# Shaping a nanobody against a DUF2218 domain

How can a binder cover exposed aromatic side chains when they lie among charged ones? That was the problem posed by this largely helical site on a DUF2218 domain-containing protein from Roseobacteraceae, where phenylalanines and valines sat beside arginines, histidines and a lysine. The structures and binding outcomes below all came from computational prediction, not measurement.

Target: MQLHSTFSTQRGGRYLSALCHHFGRKVEAWCDADTGWVTFPFGRCDLKQDVSGLRLVISATSQADLDRVVQVVTSHLERFAFLEHPELEWNHPAETSPSAMSEPTPHH

Starting nanobody: EVQLQASGGGLVQAGGSLRLSCAASGSGFVVDVMAWYRQSPGKERELVAKSMDDRITYADSVKGRFTISNDAAKNTVDLQMNSLKPEDTAVYYCNAEITYLSRDPGGKASVWGQGTQVTVSS

The predicted pose of the binder on its target:
């Protein structure tokens, strides 16, 4: 299960680094100048930044865990980016579809 | 469980110095904010110094005399208190705001140390 969010900012590298280093003190995390990830017991956050902003992809195996990653990441990004007043929207990926129907779907 | 252990208090002459230390112990959380508060006899508990990310705040009465510093590798925060005055006499408490990174417990919490007495004599 995945959700995506994009935060338009000129400081995407700053927030990517802040998120990865903050959580990396207690969980597995890694980043370079443009990409990073954080692995929680309940899910994962992948990050990518460029001049237009910061893209976040969160993933988990259950809805409850997905909601937990949303809460943790959103609250910390809002604090690090306090002066920019971020308003994150979390959306399903256009190409991600649950194969819960278990039918062959050659269009996926 | 998260616990804060404060130390370094004591009796000192006016003009002297003390260094307080606070260590956060436990697993399954990150520390988001660390702060020092104090409570003087007959007064309410007040903020002395606060460290959140790169932002540091001091009470006006201690600016230029007290310095807060943290060591993320040791999960410690220190308060260096210089040029102490009798008015600085109080019980000093460390405080941490944390985010749990475990399934249970989850969410955020505010945790307090037991306090350490600082007494500044004339």
């Amino acid at each position: 299960m995945q959700l995506h969010s994009t935060f338009s900012t000129q400081r995407g590298g700053r927030y990517l680094s802040a998120l990865c280093h903050h959580f990396g003190r207690k969980v597995e995390a890694w980043c370079d100048a443009d990409t990073g990830w954080v692995t929680f017991p309940f899910g994962r956050c992948d990050l990518k930044q460029d001049v237009s902003g910061l893209r976040l992809v969160i993933s988990a195996t259950s809805q409850a865990d997905l909601d937990r990653v949303v809460q943790v990441v959103t609250s910390h990004l809002e604090r690090f980016a306090f002066l920019e007043h971020p308003e994150l929207e979390w959306n399903h990926p256009a190409e991600t579809s649950p194969s819960a129907m278990s039918e062959p779907t050659p269009h996926h | 469980e998260v616990q804060l252990q404060a130390s370094g208090g004591g009796l000192v002459q006016a003009g002297g110095s003390l260094r307080l230390s606070c260590a956060a112990s436990g697993s399954g959380f990150v520390v988001d904010v660390m702060a020092w508060y104090r409570q003087s006899p007959g007064k309410e508990r007040e903020l002395v110094a606060k460290s959140m990310d790169d932002r540091i705040t001091y009470a006006d009465s201690v600016k230029g005399r007290f310095t807060i510093s943290n060591d993320a590798a040791k999960n410690t925060v220190d308060l260096q208190m210089n040029s102490l005055k009798p008015e600085d006499t109080a019980v000093y408490y460390c405080n941490a705001e944390i985010t749990y990174l475990s399934r249970d417990p989850g969410g955020k919490a505010s945790v307090w140390g037991q306090g350490t007495q600082v007494t500044v004599s004339s």

Numbering runs sequentially along each chain, not by an antibody scheme. Each mutant was built from, and compared with, the working design, meaning the best binder so far.

## 1. D53→Y/S102→N

With D53→Y/S102→N, predicted binding held steady. In CDR2, Y53 gave up a salt bridge to target R79 but packed against target H22, R79 and F80. In CDR3, N102 made a backbone hydrogen bond to target R68, and unmutated E97 paired with R79. Gains and losses may have cancelled, and neither mutation was kept.

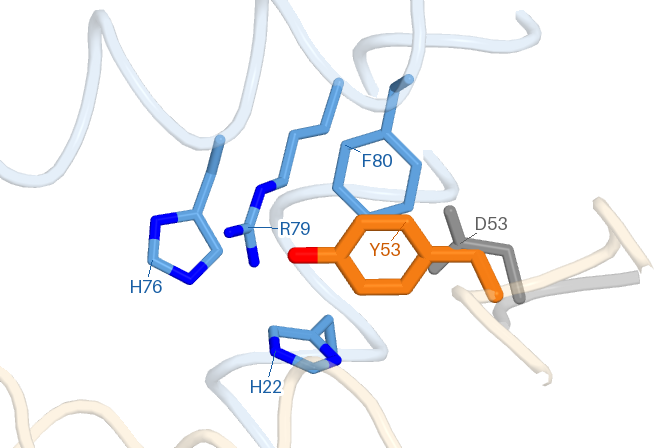
D53→Y beside target H22, H76, R79 and F80, with the old side chain gray, the new one orange and target residues blue. The close-ups each come from a single predicted structure, whose polar contacts are dashed; only those that persist from model to model count as bonds in the text.

## 2. M52→F

Carrying M52→F, the binder improved in predicted binding. The CDR2 methionine had rested on target R79, whereas phenylalanine reached both R79 and F80. Its flat ring probably suited an arginine with an aromatic neighbour. The salt bridge to R79 passed from binder D53 to E97, and this mutant became the working design.

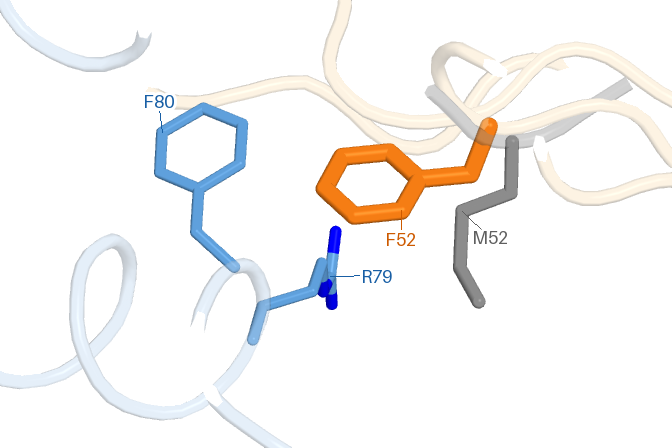
M52→F with target R79 and F80.

## 3. F29→M/K108→Q

For F29→M/K108→Q, the computed change in binding was an increase. CDR1 position 29 only grazed target K26, before and after. In CDR3, glutamine replaced a positive charge near target R79 and lightly touched S75, H76 and R79. Reduced repulsion was a tempting explanation, but neither mutation was tested alone. Both were carried forward.

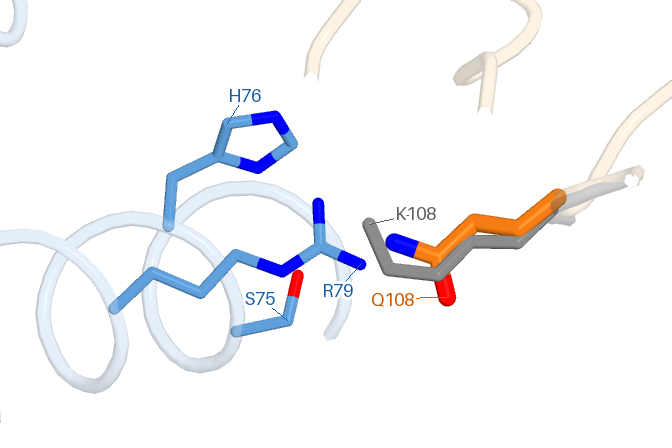
K108→Q near target S75, H76 and R79.

## 4. L101→K/Q108→E

With L101→K/Q108→E, the binder was expected to bind far less tightly. No reliable pose emerged. L101 in CDR3 had nestled against target F23, V27 and F40, a hydrophobic patch likely to resist a charged lysine, although E108 could have contributed too. The pair was discarded.

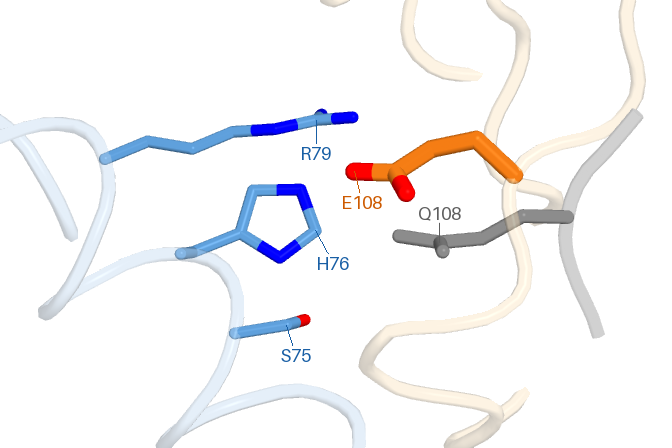
Q108→E, overlaid on the earlier pose, with target S75, H76 and R79.

## 5. V33→I

The complex bearing V33→I was predicted to be about as tight as before. Both side chains merely brushed target R79 from CDR1, so the extra carbon apparently found little to cover. Valine stayed.

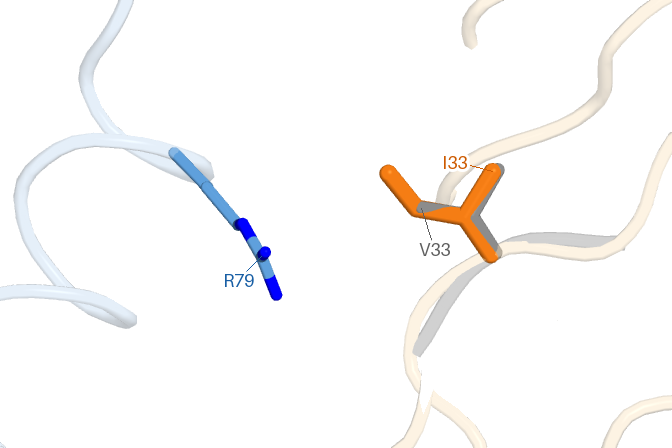
V33→I next to target R79.

## 6. D54→E/L101→D

With D54→E/L101→D, modelled binding dropped sharply. The mutant could not be placed on the target with confidence. Position 54 in CDR2, which had formed a salt bridge with target R14, kept its charge. The likelier cause was therefore position 101, where a carboxylate replaced the leucine on the hydrophobic patch. Neither mutation was retained.

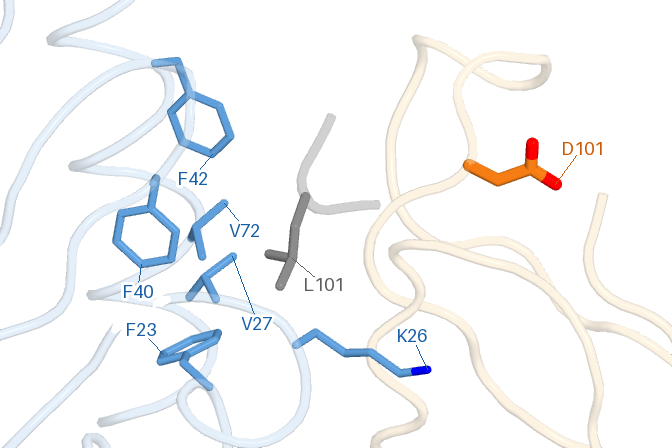
L101→D, overlaid on the earlier pose, among target F23, K26, V27, F40, F42 and V72.

## 7. Q108→R

Carrying Q108→R, the binder was essentially unchanged in predicted binding. Arginine put a positive charge back near target R79 at no evident cost, which weakened repulsion as the explanation for mutant 3. Glutamine remained in the working design.

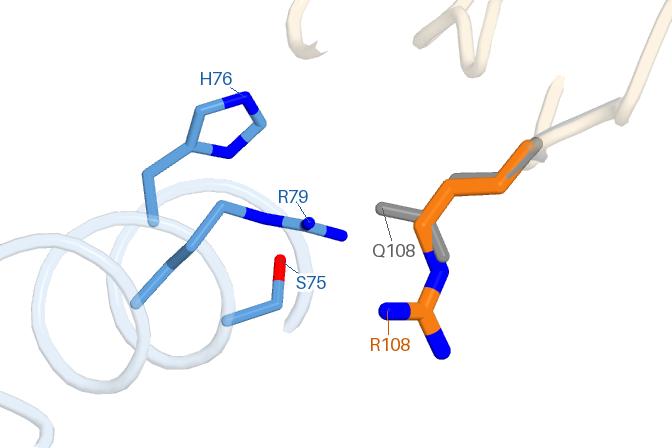
Q108→R near target S75, H76 and R79.

## 8. V30→D/L101→M

For V30→D/L101→M, the computed change was a large decrease in binding. V30 in CDR1 had packed against target H22, F23 and K26. Aspartate hydrogen-bonded to H22 and still met K26, but left F23. M101 preserved leucine's contacts, suggesting that charge at position 30 was the larger problem. However, binder D54, A72 and T99 also lost contacts, and the mutations were not separated. Both were dropped.

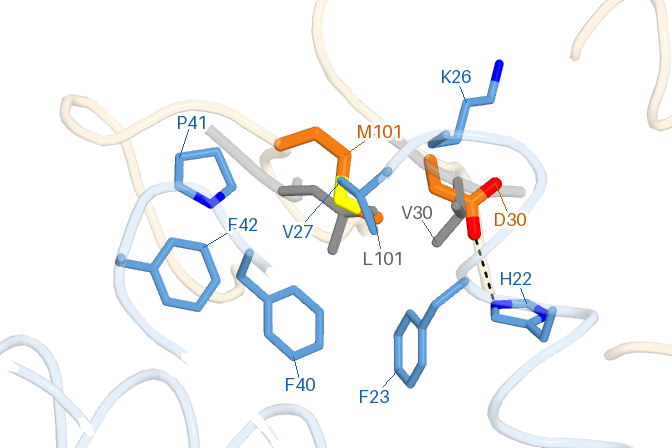
V30→D/L101→M with target H22, F23, K26, V27 and F40.

## 9. D104→T/G107→Y

With D104→T/G107→Y, the binder was expected to bind more tightly. Both CDR3 positions had made only glancing contact with target R68. T104 now hydrogen-bonded to it through backbone and side chain, while Y107 lay across target R68, Q71 and V72, filling space that glycine could not. Either or both may have outweighed the loss of binder R103's backbone bond to R68 and D54's salt bridge to target R14. The pair joined the working design.

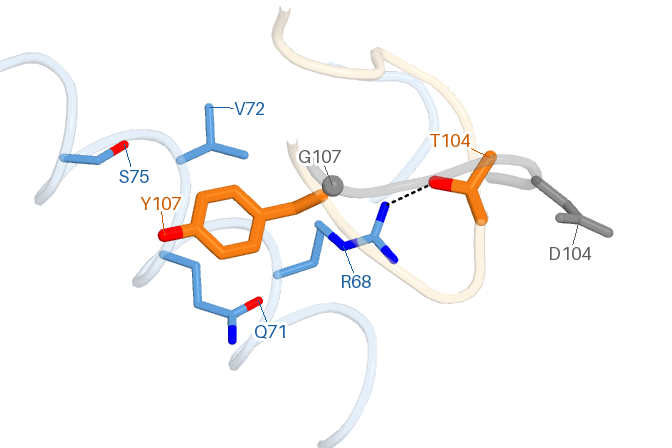
D104→T/G107→Y against target R68, Q71, V72 and S75.

## 10. R103→D

The complex bearing R103→D was predicted to be looser. This CDR3 arginine had packed on target F42 and D65, formed a salt bridge with D65 and hydrogen-bonded to the backbone of P41. Aspartate, short and oppositely charged, did none of this and only skimmed target R68. Binder T99 and L101 also lost contacts, so the loop seemed to depend on the arginine, which was kept.

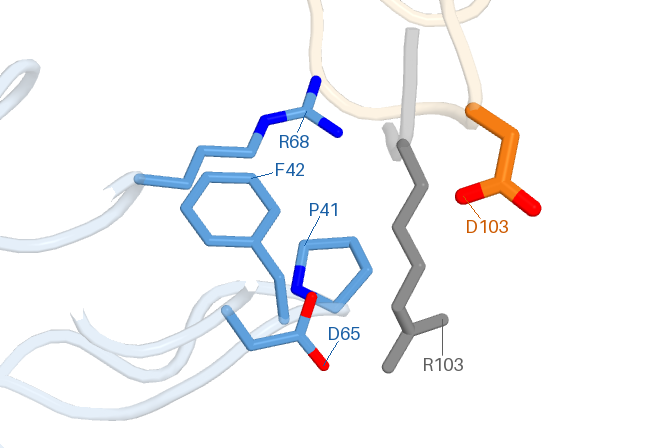
R103→D with target P41, F42, D65 and R68.

## 11. V33→I

When V33→I was tried on the updated working design, modelled binding held steady. Valine now packed against target R79, and isoleucine did likewise. Binder D54 regained its salt bridge to target R14 without apparent benefit. The mutation was not adopted.

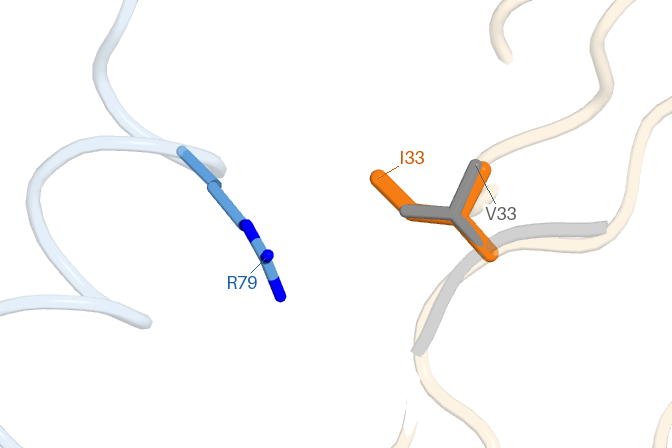
V33→I beside target R79.

## 12. T104→E

Carrying T104→E, the binder was impaired in predicted binding. Glutamate kept the backbone hydrogen bond to target R68 but lost the one from threonine's side chain. Like the original aspartate, it formed no salt bridge there, suggesting that a well-placed hydroxyl mattered more than opposite charge. Threonine stayed.

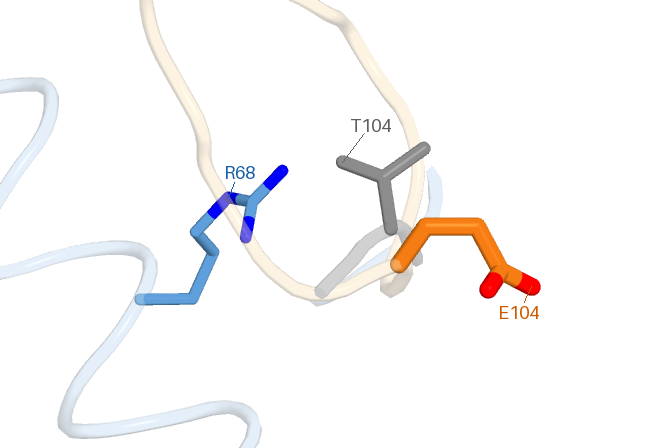
T104→E with target R68.

## 13. V30→L/V33→I

For V30→L/V33→I, the computed change in binding was negligible. L30 retained target H22, F23 and K26 and added R25, while I33 still rested on target R79. Elsewhere, binder G106 gained a backbone bond to target R68 and L101 slipped off target F40. Position 30 evidently tolerated a larger hydrophobic residue, but the working design stood.

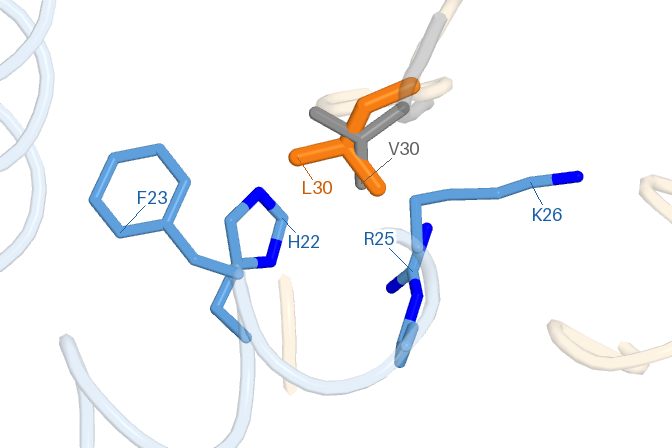
V30→L among target H22, F23, R25 and K26.

## 14. G26→L

With G26→L, the binder was expected to bind less tightly. This CDR1 glycine had no persistent target contact, and leucine scarcely reached target K26. Binder D53 and D54 even gained salt bridges to target R14, so the contacts did not explain the decline. The loop may have needed glycine's backbone freedom, and G26 was retained.

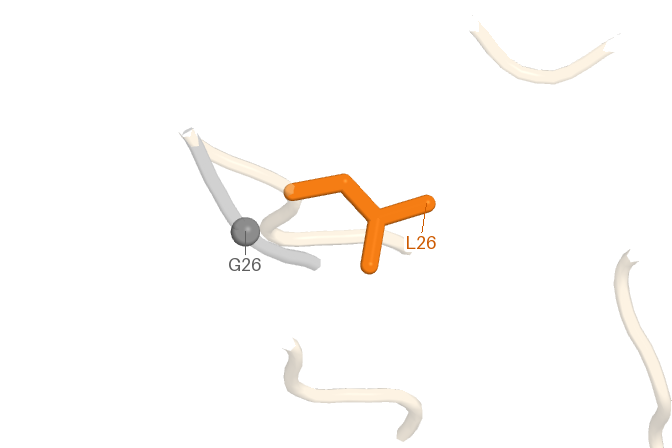
G26→L, with no target residue close enough to draw.

## 15. T99→H/Y107→F

The complex bearing T99→H/Y107→F was predicted to be far looser. Its pose was uncertain. T99 in CDR3 had packed against target V72 and H76 and hydrogen-bonded to H76, in a space that may have been too small for histidine. F107 lost only a hydroxyl, though its share of the effect was unknown. Both were rejected.

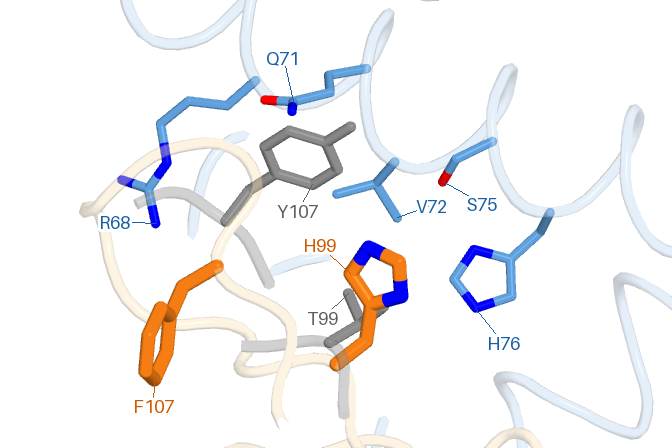
T99→H/Y107→F with target R68, Q71, V72, S75 and H76.

## 16. D32→G

With D32→G, modelled binding dropped. From CDR1, the aspartate had hydrogen-bonded to target H22 and H76 and formed a salt bridge with R79. Glycine held no lasting contact, consistent with one carboxylate having tied three polar groups together. D32 was kept.

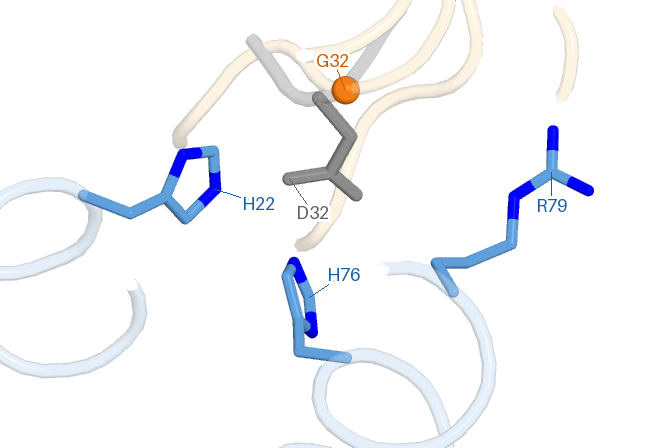
D32→G with target H22, H76 and R79.

## 17. T99→P/Q108→K

Carrying T99→P/Q108→K, the binder was severely impaired in predicted binding. No dependable pose was found. Lysine at 108 had been compatible with the starting complex, which pointed toward proline. It removed the hydroxyl available to target H76 and may have distorted CDR3. The working design was left as it was.

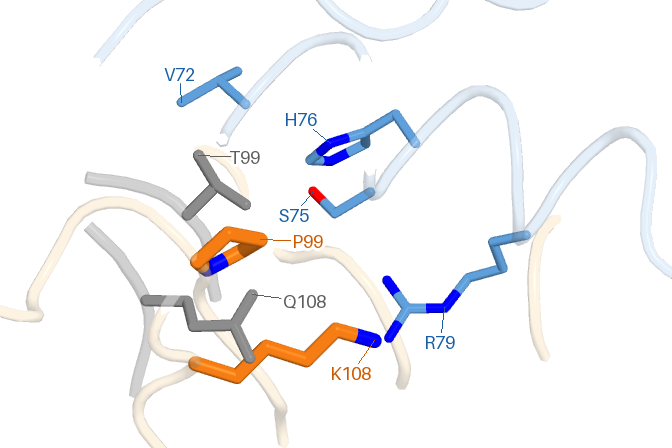
T99→P/Q108→K, overlaid on the earlier pose, with target V72, S75, H76 and R79.

## The resulting design

Mutant 9 was the best overall, carrying F29→M/M52→F/D104→T/G107→Y/K108→Q. It had a confidently modelled interface and was predicted to bind far better than the starting nanobody.

Sequence: EVQLQASGGGLVQAGGSLRLSCAASGSGMVVDVMAWYRQSPGKERELVAKSFDDRITYADSVKGRFTISNDAAKNTVDLQMNSLKPEDTAVYYCNAEITYLSRTPGYQASVWGQGTQVTVSS

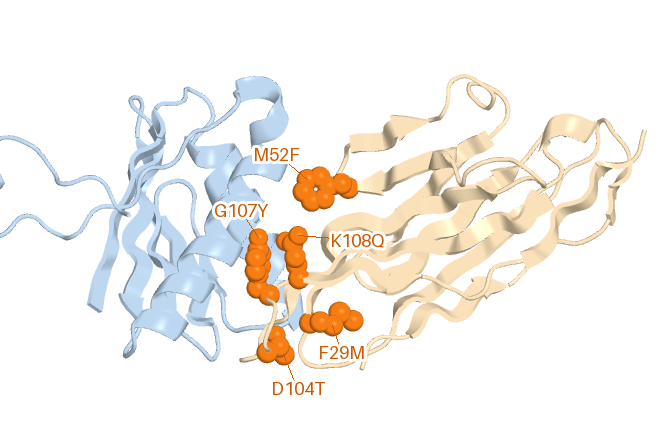
The final complex, with the target pale blue, the binder pale orange and side chains that differ from the start as orange spheres.

## What the target wanted

The predictions favored an aromatic ring at binder position 52, against target R79 and F80. Paired mutations also pointed to tyrosine at 107 over target R68, Q71 and V72, valine or leucine at 30 by target F23, and leucine at 101 on target V27 and F40.

Polar groups were favored where they had specific partners: binder D32 among target H22, H76 and R79, binder R103 at target D65 and P41, binder T104 at target R68, and probably binder T99 at target H76.

The predictions argued against charge at binder positions 30 and 101, and histidine or proline at 99, though all were tested only in pairs. They also disfavored acids at 103 and 104, glycine at 32 and leucine at 26. Despite the site's many basic residues, every mutant that introduced a new negative charge was predicted to bind less well.